# Fitting a nanobody to a GAF domain

A binder at this site faces a mixed chemical problem. Aromatic and aliphatic side chains lie beside acidic and basic ones, spread over helices, strands and loops, so it must cover greasy surface without stranding charges or hydrogen-bonding groups. The target was a GAF domain-containing protein from Silicimonas sp., and the binder was a 113-residue nanobody. Every structure and binding change described here was predicted by computation, not observed in an experiment.

Target sequence: MQSNVDRRTGWISRGNSTSLCSVVRDHVGPVSINDLSSREDLTGAIERRRYGAVSYLGAPVFGPHGEVAGVLAAMTSVVHCWSRRERELVSDHAFLLSEQIMLGAALQTLKLLSRERTAFSTIN

Starting nanobody: DVQLQASGGGSVQAGGSLRLSCVASQNTVSDITVGWYRQVPGSQRERVALIFRGLLFPAGSVEGRFTISRDNAKNSIYLQMNNLKPEDSAVYYCRAAEYDSYWGQGTQVTVSS

A model of the two together, with the target as the first chain:
Amino acid sequence: MQSNVDRRTGWISRGNSTSLCSVVRDHVGPVSINDLSSREDLTGAIERRRYGAVSYLGAPVFGPHGEVAGVLAAMTSVVHCWSRRERELVSDHAFLLSEQIMLGAALQTLKLLSRERTAFSTIN
Amino acid sequence: DVQLQASGGGSVQAGGSLRLSCVASQNTVSDITVGWYRQVPGSQRERVALIFRGLLFPAGSVEGRFTISRDNAKNSIYLQMNNLKPEDSAVYYCRAAEYDSYWGQGTQVTVSS
């Protein structure tokens, strides 16, 4: 669930660890890092420590009230210069996921009003 | 880089309306999150409304009263504020966020009871 998509409103990491998803959430915008080893402020990030990430590209996925409900991320184990096309691809998919969350919320409202069984569930 | 110019603040009686404008020097269409924030002294800036592509997200505290909109021809975003309350008094800032974050200068909104 959390490797490339974060659809939750809370933190993924535990204790004093910080995830790069929190960097995206606090920025409320895309984050592109070609070389994480040059970021001393991010040495504790779980993506570096647990997943061996050296490069990171993340975009926010918005929930129904404009909160960052998750982060769509791509990462590699080597230094990587994220191209314009790669950045646009991640941002486009983050937008599509945001639309799906909005649709899911609207369908839950319609379900409550119409008493229909939900055909939708939370998507991860 | 993006330069942002915010305007439209002022003083108004409770129940009144104001329209804030923010003009951007350029617009990178697909990746920019654009929004309005407000701040009272001693507090952190609070997000008031956000645009991401075609999605509009007013904050819950202002839902139904504030409307964010965009005019691509004028490189502008707007915040229409209706039914203003004294607690809406703050300095309002527009923001554009791609990989860097760009802020406009604040515009003061004062709502008297």

Residues are numbered sequentially along each chain, without an antibody numbering scheme. Each step mutated the best nanobody so far, called the parent, and was compared with it. Mutations always refer to the nanobody.

## 1. A97P/S101V

In CDR3, A97 grazed target H27, V28 and P30, and S101 grazed H27. What these mutations did, basically, was reduce predicted binding sharply. No reliable bound arrangement emerged. Proline restricts the backbone and may have distorted the loop, although valine could share the blame. The parent stayed.

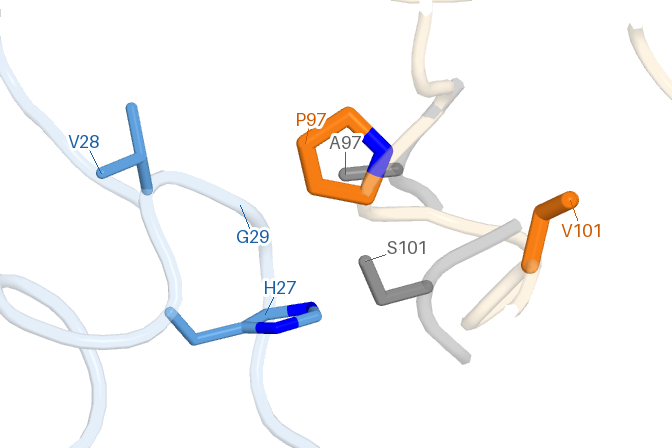
A97P/S101V laid onto the parent's pose near target H27, V28 and G29, with old side chains gray, new ones orange and target residues blue. These views use one predicted model apiece and draw its polar contacts as dashes; the text goes by what most predictions agree on, which may be fewer bonds.

## 2. S30R/E98D

S30 in CDR1 had no lasting contact, while E98 in CDR3 hydrogen-bonded through its backbone to target H27. Relative to the parent, predicted affinity was raised. D98 kept that bond, and R30 formed salt bridges with target E88 and D92. Pairing arginine with this acidic helix face was the likeliest benefit, though it was not tested alone. Both mutations were carried forward.

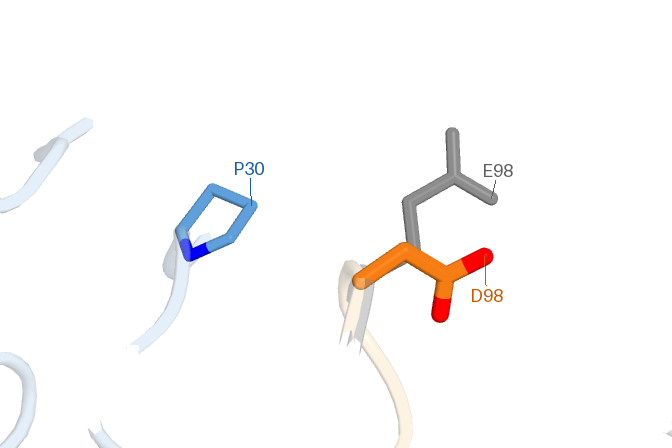
E98D beside target P30.

## 3. G54S/D100E

G54 in CDR2 brushed target F95, and D100 in CDR3 brushed H27. Basically, the pair pushed modelled binding upward. S54 lay lightly against target F95 and E99, and E100 remained marginal. The contacts offered no clear explanation, but this became the parent.

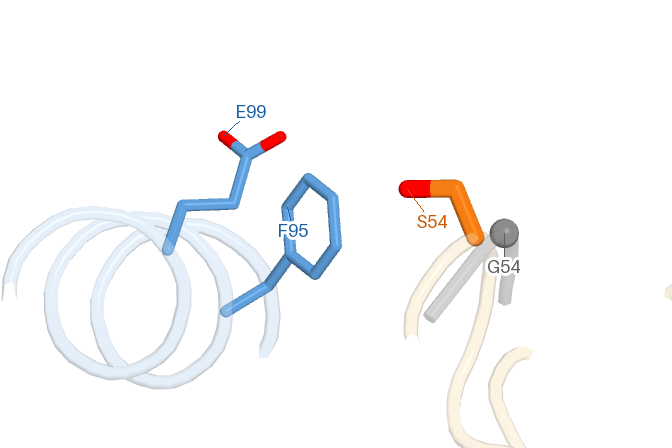
G54S with target F95 and E99.

## 4. T28L/F52Y

T28 in CDR1 had no stable contact, whereas F52 in CDR2 rested against target F62 and F95. The affinity prediction showed no real departure from the parent. L28 found no partner, and Y52 preserved both aromatic contacts, suggesting room for a hydroxyl. Neither mutation was kept.

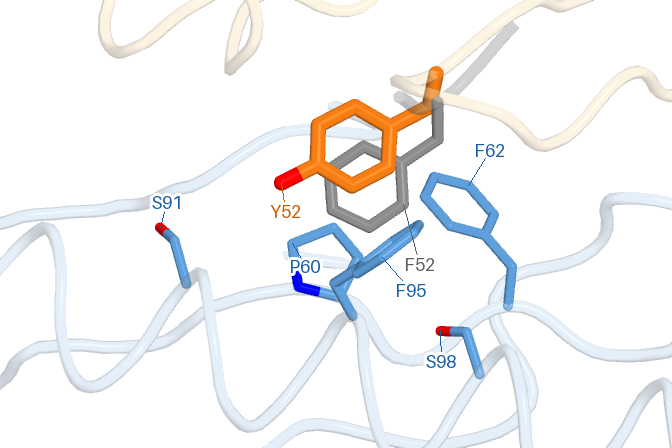
F52Y among target F62, S91, F95 and S98.

## 5. L50T/R95G

L50 in CDR2 lay against target V28 and F62, and R95 in CDR3 hydrogen-bonded to the backbone of target H27. In predicted binding, the variant was far inferior to the parent and was dropped. The model could not place it confidently, plausibly because a hydrophobic contact and a polar anchor were removed together.

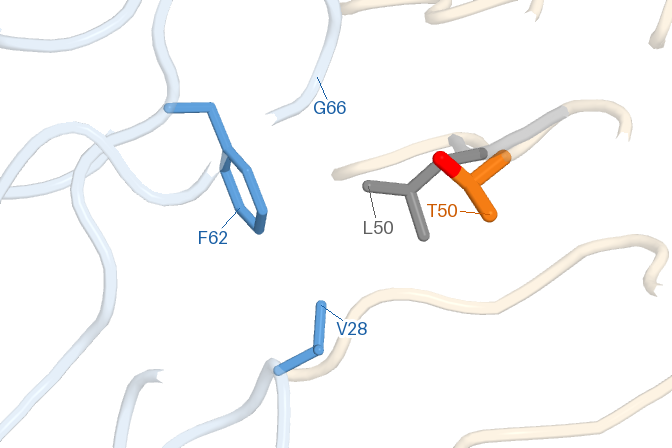
L50T laid onto the parent's pose near target V28, F62 and G66.

## 6. L50S/R53Q

L50 covered target V28 and F62. R53 in CDR2 hydrogen-bonded to target S91, formed a salt bridge with D92 and leaned on F95. There was reason to expect weaker binding from this variant. S50 lost its contacts, while Q53 hydrogen-bonded to S91 and D92 but offered no charge. Either loss could have mattered, and the parent remained.

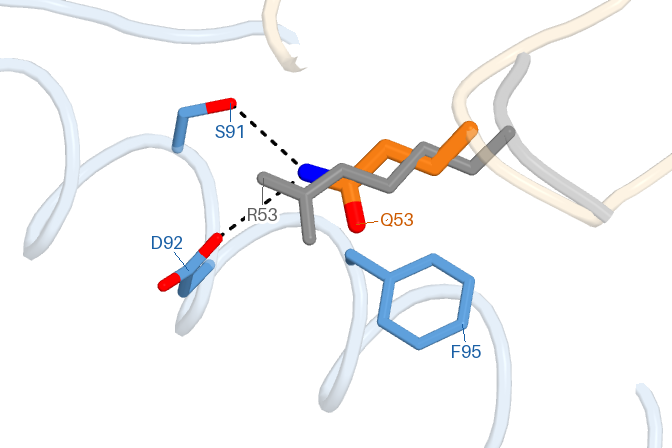
R53Q with target S91, D92 and F95.

## 7. I32F/Y99V

I32 in CDR1 made no persistent contact, and Y99 in CDR3 spread across target P30, V31, S32 and R87. These mutations boosted predicted binding. Nanobody F32 still had no partner, and V99 touched only target P30 and S32. A smaller footprint does not explain the gain, which might instead have come from loop shape. Both were carried forward.

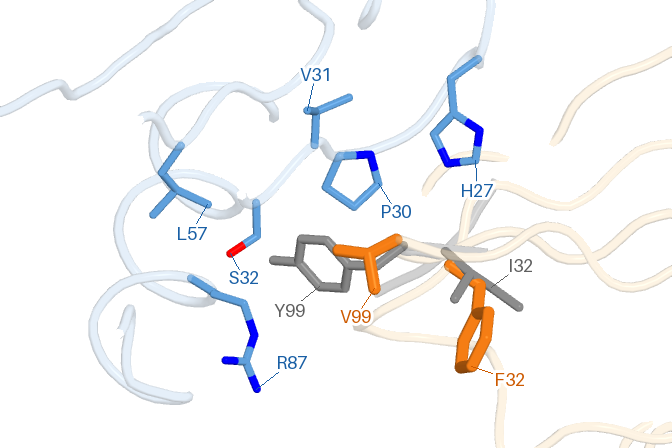
Y99V and I32F with target H27, P30, V31, S32 and R87.

## 8. R30I/D98Y

R30 paired with target E88 and D92, and the D98 backbone bonded to target H27. Relative to the parent, computed affinity was lowered. I30 lost contact altogether. Y98 gave up the H27 bond but reached target P30 and hydrogen-bonded to R87, which apparently did not make up for the missing salt bridges. The variant was discarded.

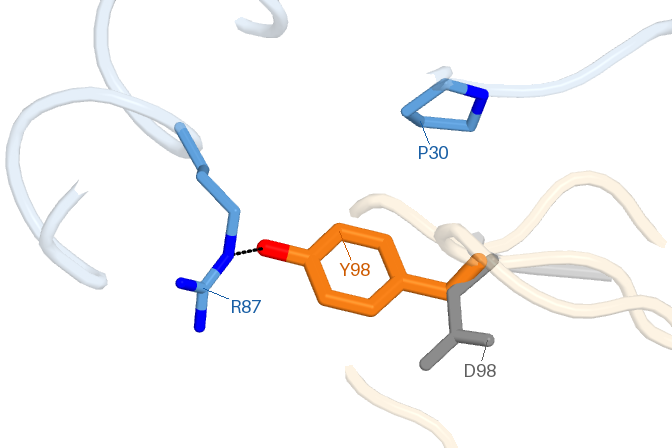
D98Y with target P30 and R87.

## 9. L55K/A97V

L55 in CDR2 sat against target F95 and S98, while A97 skimmed H27, V28 and P30. The pair pushed predicted binding steeply downward and was not kept. K55 retained only F95, V97 pressed on H27, and nanobody R30 lost its bridge to target D92. Charge on a hydrophobic patch, or crowding under CDR3, may have shifted the binder.

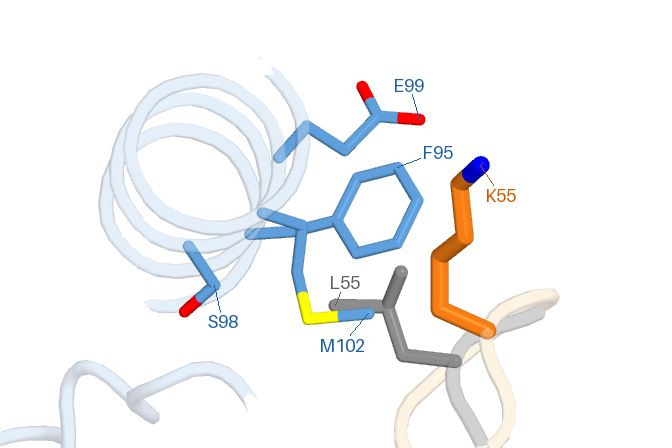
L55K with target F95, S98, E99 and M102.

## 10. R30K/R53V

R30 bridged to target E88 and D92, while R53 engaged S91, D92 and F95. The affinity prediction showed a large decline, leaving the parent in place. K30 held no steady contact despite its charge, and V53 kept only F95. Both arginines' salt bridges were gone, suggesting that their reach and forked hydrogen-bonding tips mattered alongside charge.

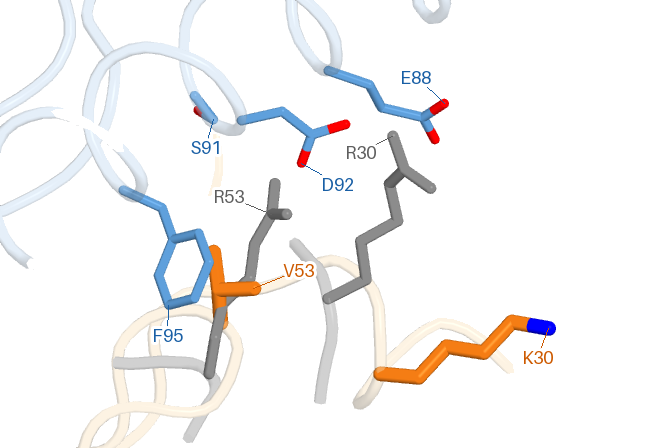
R53V and R30K with target E88, S91, D92 and F95.

## 11. S54W/D98F

S54 lightly touched target F95 and E99, and D98 made its backbone bond to H27. The modelled binder was far inferior to the parent and was set aside. Yet W54 packed against target F95 and E99, hydrogen-bonding to the latter, and F98 added P30 and R87. These extra contacts do not explain the loss; the bulky rings may have strained the loops.

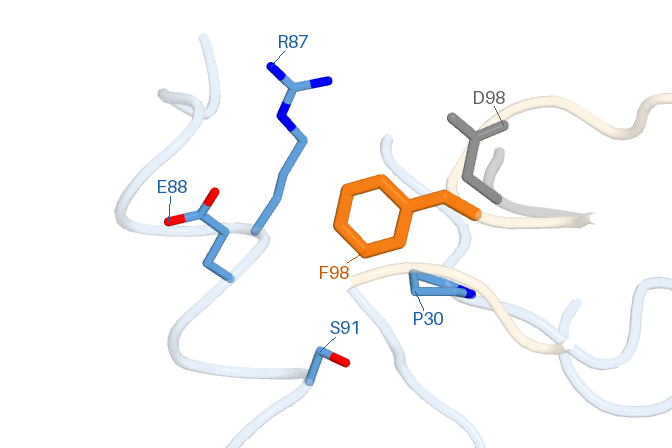
D98F with target P30, R87, E88 and S91.

## 12. L55W/S101A

L55 contacted target F95 and S98, and S101 barely reached H27. Binding was expected to be weaker after these mutations, so neither was retained. A101 stayed peripheral. W55 traded target S98 for E99 and M102, while nanobody F57 lost target P64, suggesting that the large ring disturbed its neighbour.

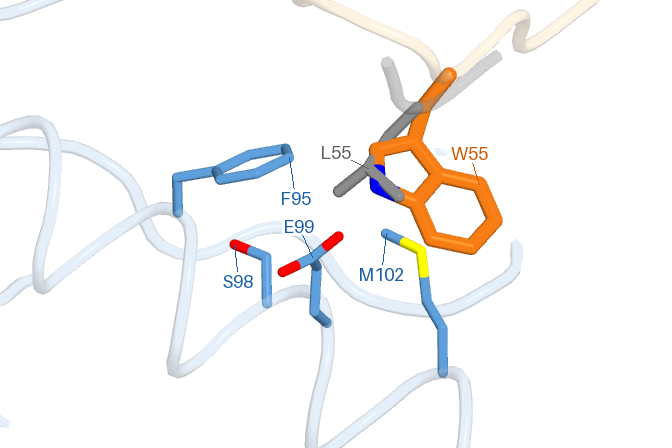
L55W with target F95, S98, E99 and M102.

## 13. S54M/V99L

S54 grazed target F95 and E99, and V99 lay on target P30 and S32. Enlarging both reduced predicted binding. M54 only brushed F95, and L99 added target V31, but nanobody L50 lost target V28 and nanobody R95 lost a bond to H27. The longer side chains may have unsettled those anchors. The parent stood.

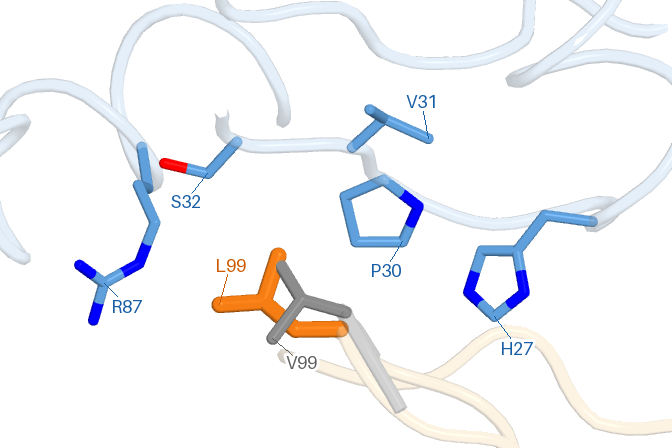
V99L with target H27, P30, V31, S32 and R87.

## 14. L50I/P58F

L50 nestled against target V28 and F62, while P58 in CDR2 had no regular partner. Predicted affinity fell far below the parent's. I50 scarcely reached V28, F58 only grazed target H65, and nanobody T33 lost target F62. Isoleucine branches nearer the backbone than leucine and perhaps fitted poorly, although losing proline could also have hurt. Both were dropped.

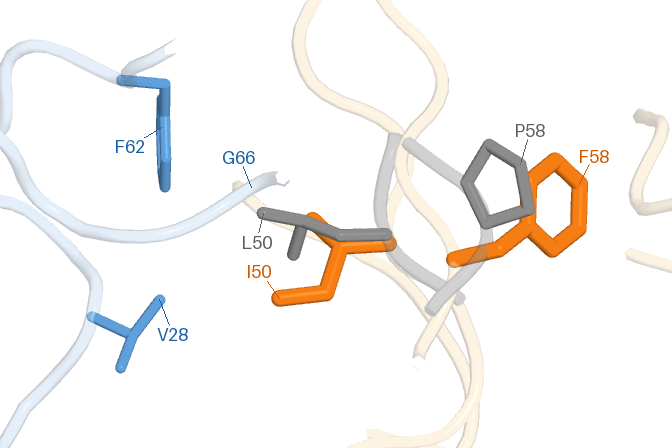
L50I and P58F near target V28, F62 and G66.

## 15. T28L/D31T

T28 had no lasting contact. D31 in CDR1 formed a salt bridge with target R84 but also sat near the like-charged E88. The pair pushed computed binding upward and became the parent. L28 remained unengaged, while T31 settled against target E88 and S91, and nanobody R53 gained a bond to the S91 backbone. Relieving repulsion probably outweighed losing the bridge, though an indirect contribution from L28 was possible.

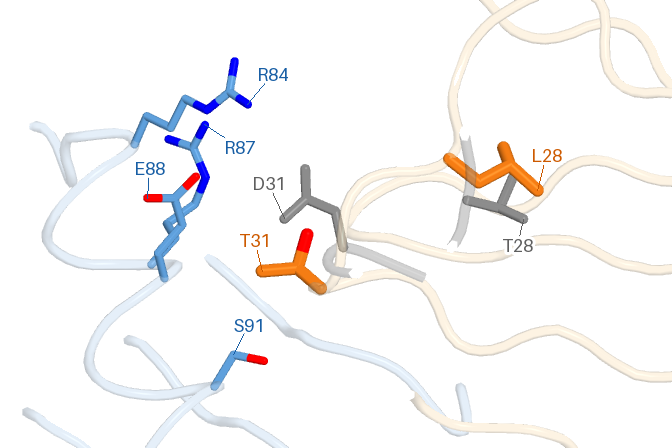
D31T and T28L with target R84, R87, E88 and S91.

## 16. V29S/P58Y

V29 in CDR1 brushed target R84, and P58 had no steady partner. Predicted affinity showed essentially no departure from the parent, which was retained. Neither new residue engaged the target, consistent with peripheral positions. This tolerance of tyrosine at 58 also made L50I the likelier culprit in step 14.

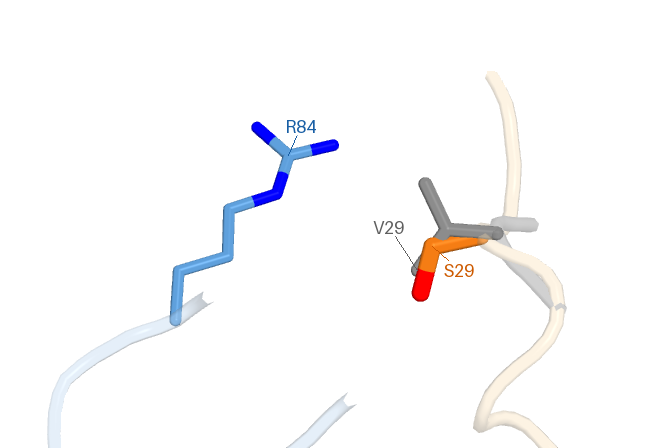
V29S near target R84.

## 17. F57S/S101N

F57 in CDR2 covered target F62, P64, H65, G66 and M102, while S101 grazed H27. In modelled binding, the variant was far inferior to the parent. S57 barely reached H65 and G66, and N101 packed against H27. Removing a ring that spanned so much surface was the probable cause, and neither mutation was kept.

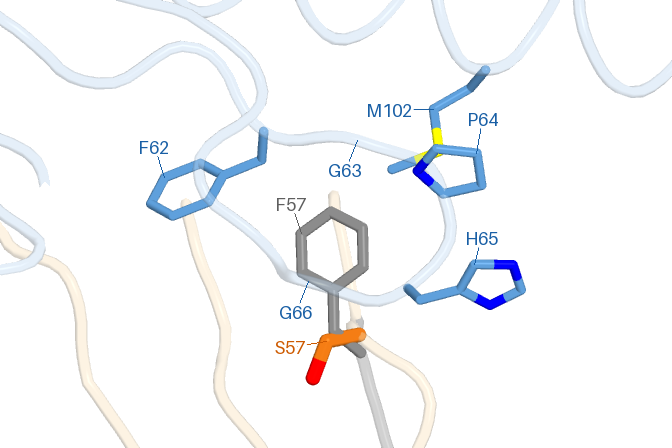
F57S with target F62, P64, H65, G66 and M102.

## 18. L50N/R53I

L50 rested on target V28 and F62, and R53 bound S91, D92 and F95. Binding was expected to be much weaker, and the parent stayed. N50 only skimmed V28, I53 retained just F95, and nanobody R30 lost target E88. The pair seemingly mismatched both surfaces, putting a polar group on a greasy patch and a greasy group beside an acid.

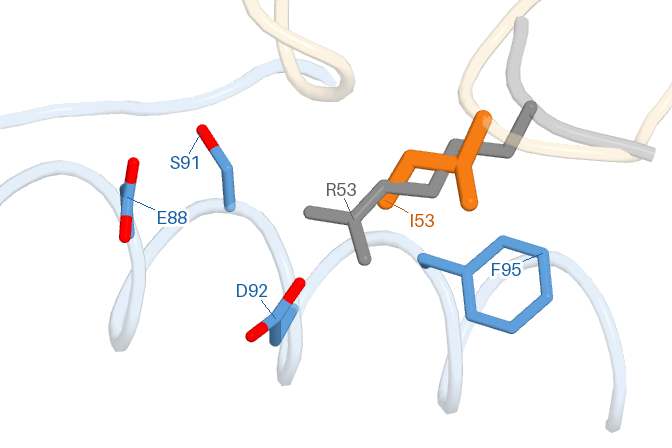
R53I with target E88, S91, D92 and F95.

## 19. F52L/S101A

F52 lay against target F62 and F95, and S101 was at the edge of H27. These mutations reduced predicted binding and were not kept. L52 still touched both rings, but nanobody R53 lost a bond to target S91 and nanobody F57 lost target H65. An aromatic ring may have supported its neighbours better, although S101A also appeared in the decline at step 12.

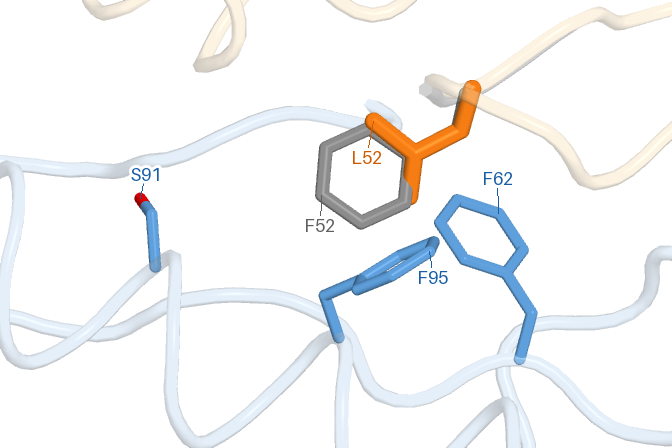
F52L with target F62, S91 and F95.

## What this target wants

The best design came from step 15 and carried T28L/S30R/D31T/I32F/G54S/E98D/Y99V/D100E. It had a confidently modelled interface and was predicted to bind far better than the starting nanobody.

Final nanobody: DVQLQASGGGSVQAGGSLRLSCVASQNLVRTFTVGWYRQVPGSQRERVALIFRSLLFPAGSVEGRFTISRDNAKNSIYLQMNNLKPEDSAVYYCRAADVESYWGQGTQVTVSS

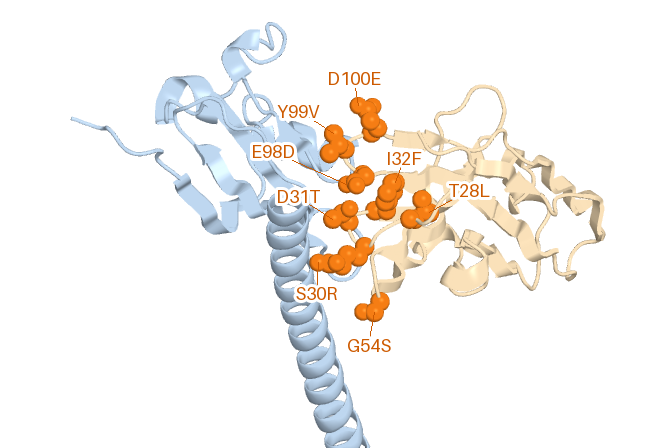
The final complex, with the target pale blue, the nanobody pale orange and side chains that differ from the start as orange spheres.

Because mutations came in pairs, individual preferences remain inferences. The predictions favored a hydrophobic CDR2 core over target V28, F62, F95 and M102, with leucine at nanobody positions 50 and 55, an aromatic ring at 52 and phenylalanine at 57. Against target E88, S91 and D92, they favored arginines at nanobody positions 30 and 53, with a neutral threonine at 31. Hydrogen bonds completed the interface: nanobody T33, R47 and R95 reached the backbones of target V28, G66 and H27, respectively, and the backbones of nanobody D98 and V99 bonded to H27.

The predictions argued against replacing either helix-facing arginine, shrinking or reshaping the core, adding bulk at nanobody positions 54, 55 or 98, and disturbing A97 or S101. They favored compact residues at 54, 98 and 99, where larger side chains often touched more of the target without improving predicted binding.